Mutations in a minibinder against L-rhamnose mutarotase

The target is L-rhamnose mutarotase from Micrococcus, possibly a single domain of it.

Target sequence: MRIEMERFRVRAGKEARAREWIAFLRENPETFRETLEPERMYVETIFSETVGDALYLWWYTLQGEDGAELSDSTHWLDERHAAYWRECIDPDEPSLLLTPEVHMSPERVEDAMRPLGE

Starting binder sequence: MFLSFDSLVNIAKRIVELDEKGELTKKDIKKYKRHLKFSKRFVDYYLNDPESSEKVKKDALLLKEVAEKFLQ

A model of the two together, with the target as the first chain:
Amino acid sequence: MRIEMERFRVRAGKEARAREWIAFLRENPETFRETLEPERMYVETIFSETVGDALYLWWYTLQGEDGAELSDSTHWLDERHAAYWRECIDPDEPSLLLTPEVHMSPERVEDAMRPLGE
Amino acid sequence: MFLSFDSLVNIAKRIVELDEKGELTKKDIKKYKRHLKFSKRFVDYYLNDPESSEKVKKDALLLKEVAEKFLQ
Repeated sequence: MRIEMERFRVRAGKEARAREWIAFLRENPETFRETLEPERMYVETIFSETVGDALYLWWYTLQGEDGAELSDSTHWLDERHAAYWRECIDPDEPSLLLTPEVHMSPERVEDAMRPLGE
Repeated sequence: MFLSFDSLVNIAKRIVELDEKGELTKKDIKKYKRHLKFSKRFVDYYLNDPESSEKVKKDALLLKEVAEKFLQ
């Protein structure tokens, strides 16, 4: 299990575009969900915060790293994700990646995150 | 569907590190193949953007070169 919590700065002046990006994902849940299984993504949560005038987006992900093959499929949402990322995220501010220290779920939730065939 | 430019650059750096040590395996390349294919959506954009810093252009060039070498 790979557990990541990572922060990215939104470019100054792109806050409204970043909000449109988030609204698009919120309004298209079935499409968003379709991208998860090919990536072995069990959970993908996006948070935002404002610090001073800066808008930040946080990605929280729980992703399988077992031997299941990743799909080579190109989902149209992946292209849209890359387009929003290029427009909205400041590539010159390094991301901030947190170190996971403790992670715990009920056994029934852990069982749902197992590789297929187990 | 989360793939970031930062994570793709870090993957490229990891691939170079393993290759230089003689530790890069076919399993590693298969693992990262999708990431390298996805990187094409970023690299030319950043390389052609006049507002890209020298650091961003260097990272994009590294990512492009790694993708070209290992996706053949």

All structures and binding effects described here are computational predictions, not measurements.

Round 1 makes the binder mutations F5S, R34A, F38R and Y45A, and predicted affinity decreases sharply. In the starting binder, R34 forms a salt bridge with target E39, F38 lies against target D78 and H81, Y45 rests on target R86, and F5 grazes target W85 and P91. The variant cannot be placed reliably. Losing three rings and a charge pair probably costs too much, though no single mutation can be blamed.

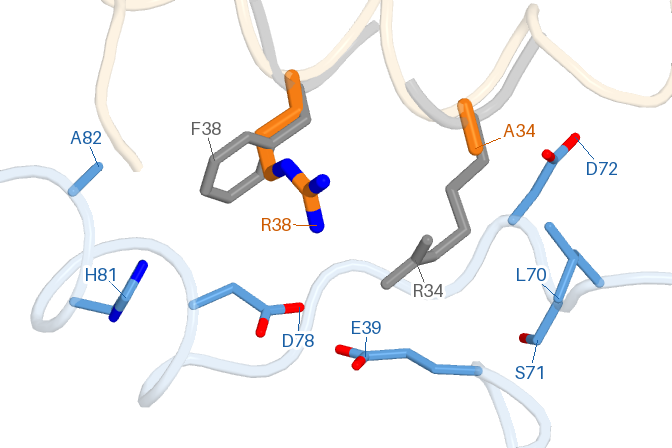
R34A and F38R overlaid on the earlier pose near target E39, D78 and H81, with old side chains gray, new ones orange and target residues blue. Throughout, dashed lines are the polar contacts of just the one model drawn; the discussion ignores those that don't recur across predictions.

Round 2 pairs S4V with V56F, and the modelled interaction gets much weaker. Binder S4 sits against target F8 and W85, while V56, in the binder's third helix, meets target P91 and D92. No dependable pose emerges. Both replacements are larger, so crowding at either site is plausible.

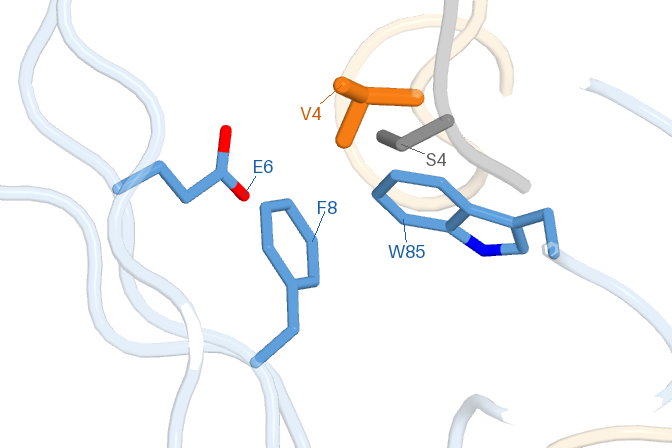
S4V beside target E6, F8 and W85.

With D6N and S53P in round 3, computed binding goes down. Binder D6 touches target F8 and hydrogen-bonds to the backbone of target S95, and binder S53 hydrogen-bonds to target D92. The new contacts are uncertain, but proline has neither a hydroxyl nor a backbone NH to donate, which may contribute.

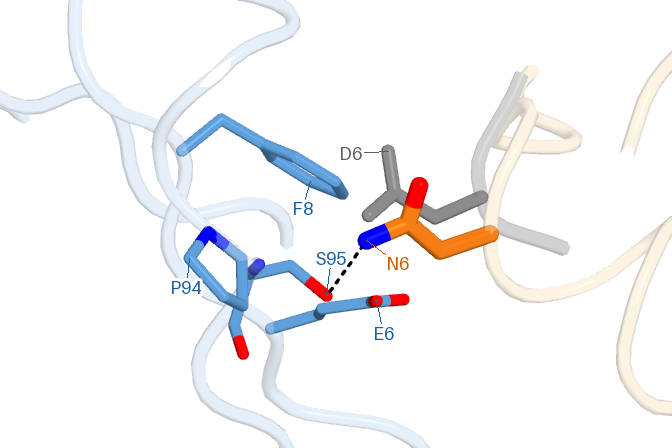
D6N near target F8, P94 and S95.

Round 4 tests F5L alone, and the predicted effect is negative. Binder F5 only brushes target W85 and P91, and the leucine variant has no trustworthy placement. A smaller, nonaromatic side chain may fall short of that surface.

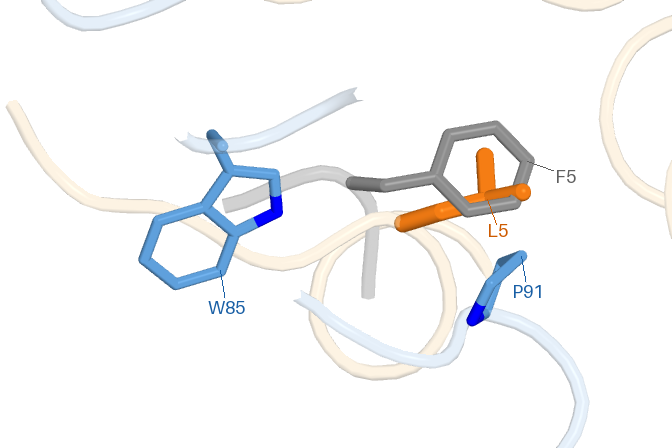
F5L with target W85 and P91.

The round 5 variant, F42M with V56M, is far inferior by the score. F42, in the binder's second helix, covers target A82, W85 and R86, and binder V56 meets the target loop at P91. Flexible methionines may fit these surfaces less snugly, although the modelled complex is too uncertain to show it.

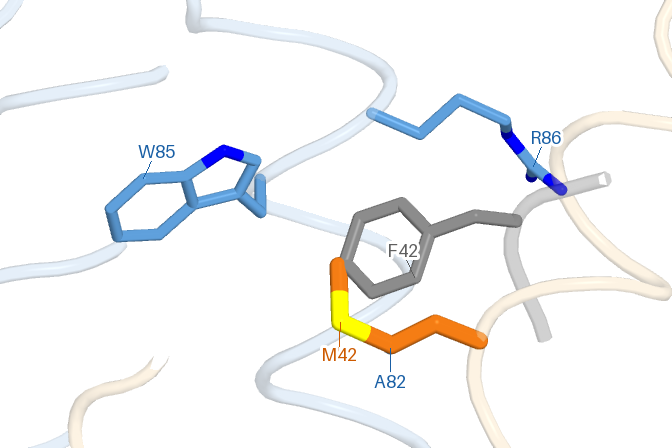
F42M near target A82, W85 and R86.

Round 6 combines F2L, F38V and Y46H, and computed binding goes down steeply. Binder F2 nestles among target F8, W59 and W85, binder F38 lies on the target helix at D78 and H81, and binder Y46 touches target P91. The variant's position is unresolved. Each replacement offers less nonpolar surface, a likely shared cost.

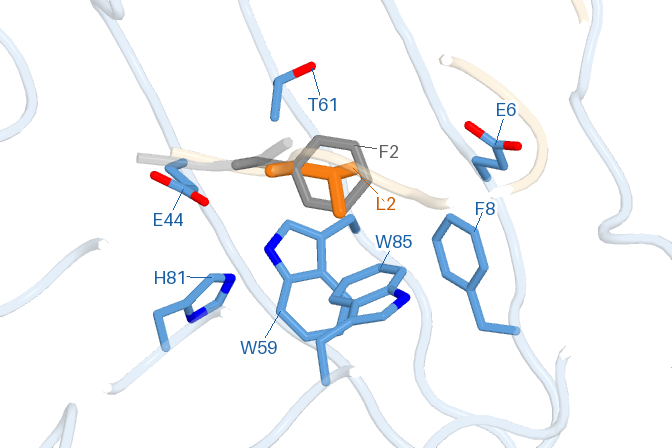
F2L among target F8, W59, H81 and W85.

Round 7 tests F5W alone, and predicted affinity increases. The tryptophan packs against target P91, which phenylalanine hardly reached. Together with F5L, this suggests that a larger ring suits the position. Binder D6 also gains a hydrogen bond to target S95, and binder D49 a salt bridge to target R11, while some contacts lapse, including the bridge from binder R34 to target E39. This variant becomes the parent sequence.

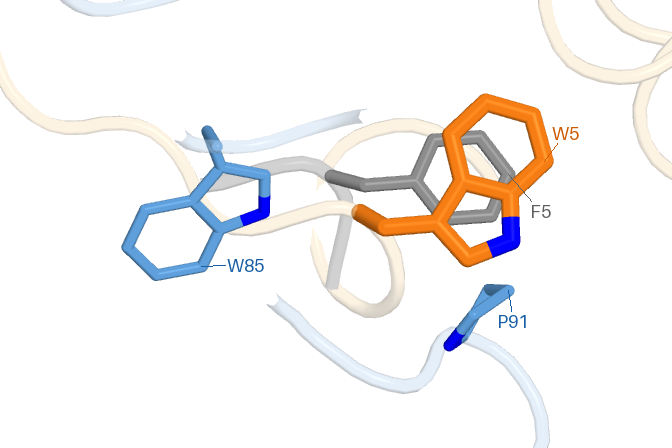
F5W with target W85 and P91.

In round 8, W5F and V56S make the modelled interaction much weaker. Both binder positions contact target P91 in the parent sequence, and the variant lacks a credible pose. The drop exceeds what undoing round 7 should cost, which suggests that polar serine is a poor substitute for valine against the proline ring.

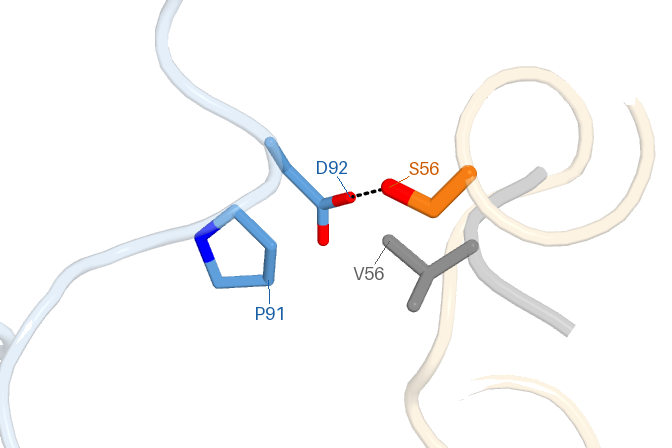
V56S beside target P91 and D92.

Round 9 introduces F2L, D6A and D49P, with a strongly negative predicted effect. The mutations remove the binder's ring at position 2, a side chain that hydrogen-bonds to target S95, and the charge paired with target R11. What replaces those contacts is unclear. F2L now appears in two large losses, but never alone.

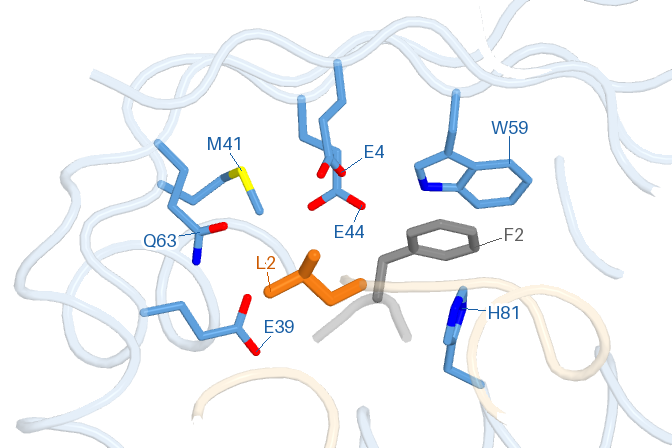
F2L near target E39, E44, W59 and H81.

Round 10 brings K33R and R41I, and computed binding goes up. Binder K33 has no lasting contact, whereas arginine just reaches target D72. Binder I41 gives up the salt bridge to target E79, keeps the packing on target E79 and A82, and adds packing on target R86. Binder R34 now bridges target E39 and D78, while binder D49 loses target R11. A compact hydrophobic residue may suit this helix face, but neither mutation is isolated. Both are carried forward.

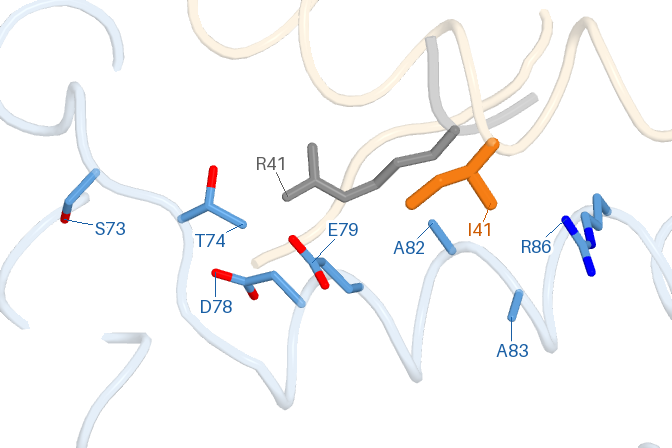
R41I along target D78, E79, A82 and R86.

After K31R, R34T, F38N and Y46E in round 11, predicted affinity decreases greatly. Binder K31 is peripheral, but R34 pairs with target E39 and D78, F38 covers target T74, D78 and E79, and Y46 lies on target R86 and P91. With no reliable geometry for the variant, lost charge pairing and aromatic packing are the likely explanation.

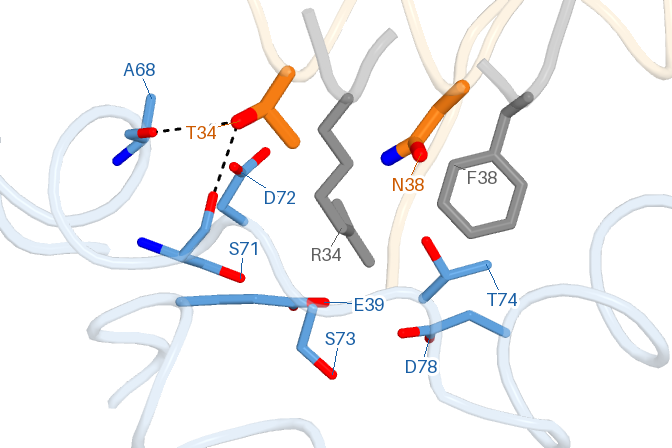
R34T and F38N near target E39, S71, T74 and D78.

Round 12 makes L3A, L8A and D44K, and computed binding is essentially unchanged. Binder A3 gains a backbone hydrogen bond to target H81, and binder K44 forms a salt bridge with target E79 where aspartate had no steady partner. Binder position 8 stays off the interface. Binder I41 loses its contacts with target R86, perhaps offsetting the gains. The parent sequence is kept.

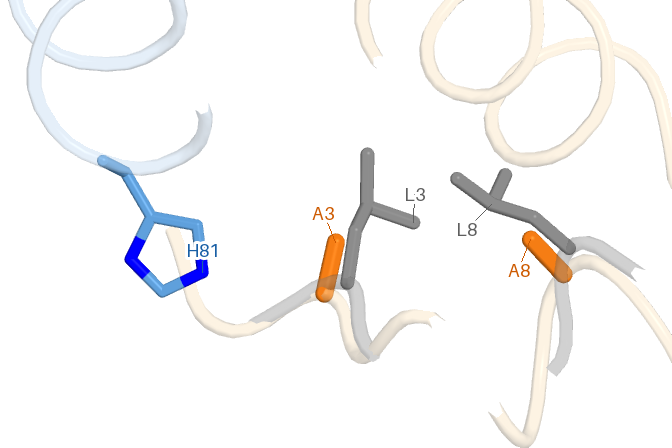
L3A and L8A, shown with target H81.

Round 13 applies F42V, Y45F and V56I, and the result is far inferior by the score. Binder V42 still touches target W85 and R86 but no longer A82. Binder F45 keeps target R86 and loses E87, while binder I56 adds target D92 to its contact with P91. Binder S4, D6 and F38 lose contacts too. As in round 5, removing the binder's F42 ring is a plausible but unproven cause.

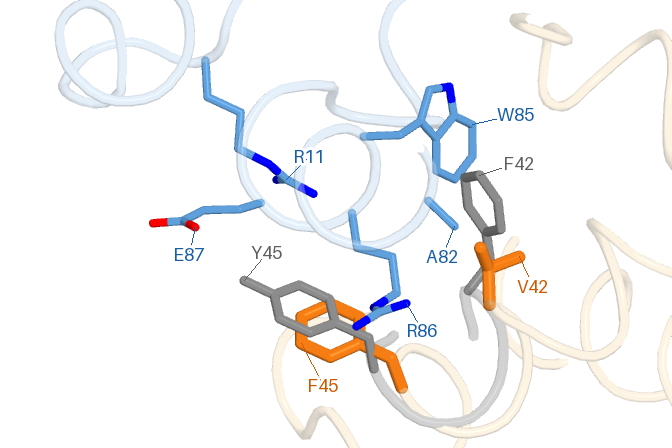
F42V and Y45F near target A82, W85, R86 and E87.

Round 14 combines L3A, K37I and D44K, and the modelled interaction gets stronger. Binder A3 and K44 again engage target H81 and E79, respectively, and binder I37 packs against target D72, which lysine only skimmed. Binder M1 gains packing on target T35 and H81, although binder R34 loses its salt bridges. Comparison with round 12 points to K37I, with the caveat that L8A is also absent here. All three mutations join the parent sequence.

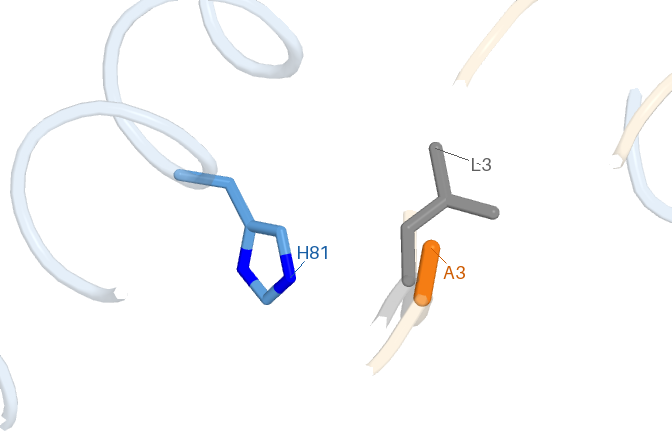
L3A beside target H81.

With S4R and D49N in round 15, computed binding goes down markedly. Binder R4 keeps serine's contacts and adds salt bridges to target E4 and E6 and packing on target W59, but binder F2 loses target F8 and W59. Binder N49 also drops the salt bridge that aspartate makes with target R86 in the parent sequence. The long arginine may displace F2 from the aromatic cluster, so new salt bridges need not mean a net gain.

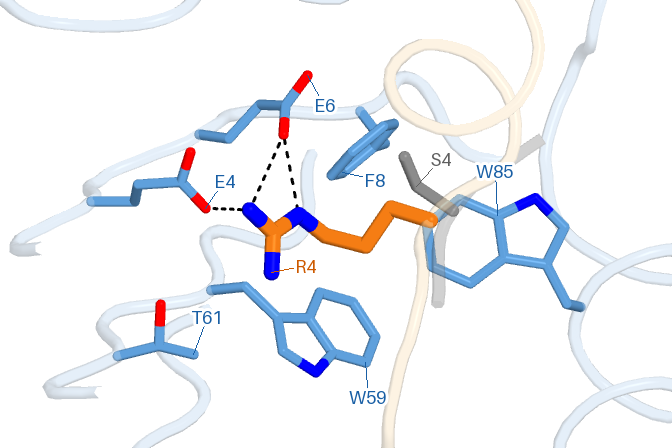
S4R among target E4, E6, F8, W59 and W85.

Round 16 introduces L8A, I11V, V43S and Y45E, and the predicted effect is positive. Binder E45 loses tyrosine's hydrogen bond to target E79, preserves the packing on target A82, A83 and R86, and adds a salt bridge to that arginine. This pairing is the most visible explanation. Binder positions 8, 11 and 43 have no steady target contact before or after, so contacts cannot reveal their share. All four mutations are retained.

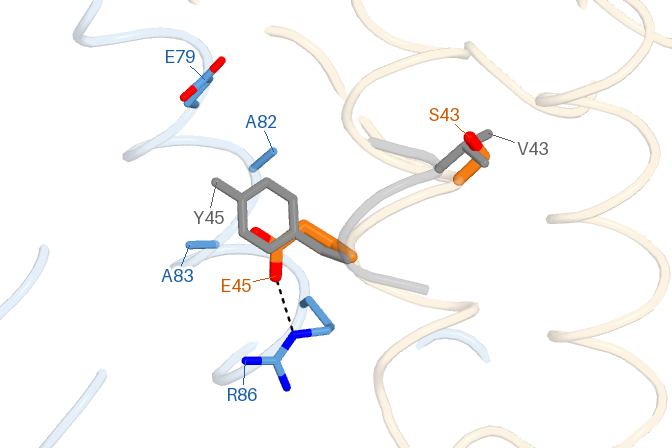
Y45E and V43S, shown with target E79, A82, A83 and R86.

The round 16 variant is the best overall and is far superior to the start by the score. It carries L3A, F5W, L8A, I11V, K33R, K37I, R41I, V43S, D44K and Y45E, and its interface is predicted with confidence.

Final binder sequence: MFASWDSAVNVAKRIVELDEKGELTKKDIKKYRRHLIFSKIFSKEYLNDPESSEKVKKDALLLKEVAEKFLQ

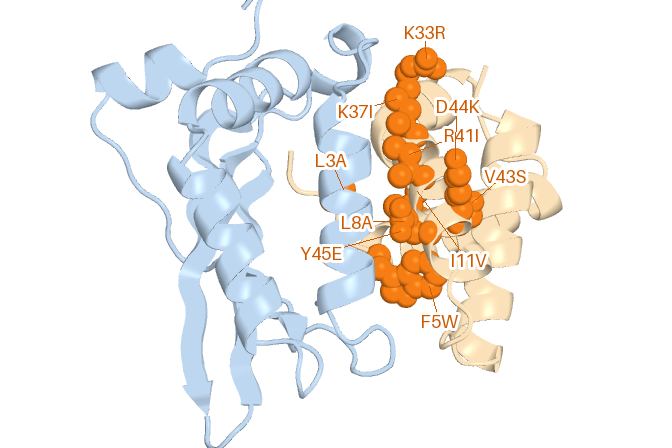
The whole final complex, with the target pale blue, the binder pale orange and side chains that differ from the start as orange spheres.

The predictions favor a binder whose N-terminus fits closely into the target: M1 against target F32, T35, L77 and H81, an aromatic F2 among target F8, W59 and W85, a backbone hydrogen bond from A3 to target H81, and a small residue at position 4. Tryptophan at binder position 5, against target P91, is the only gain isolated by a single mutation. Binder Y46 and V56 pack on the same proline, while binder D6 and S53 supply hydrogen bonds to target S95 and D92, respectively.

Along the target helix from D78 to R86, the predictions favor binder rings at 38 and 42 and isoleucine at 41, flanked by complementary charges. Binder R33 and R34 face target D72, E39 and D78, and binder E45 and D49 face target R86. Binder I37 and K44 arrive with a gain but are not among the final contacts, so their roles are less certain. The changes to avoid, judging mostly from combined mutations, are shrinking the binder's interface aromatics at 2, 5, 38, 42 and 46, enlarging S4, replacing V56, and removing the charges at 6, 34 and 49.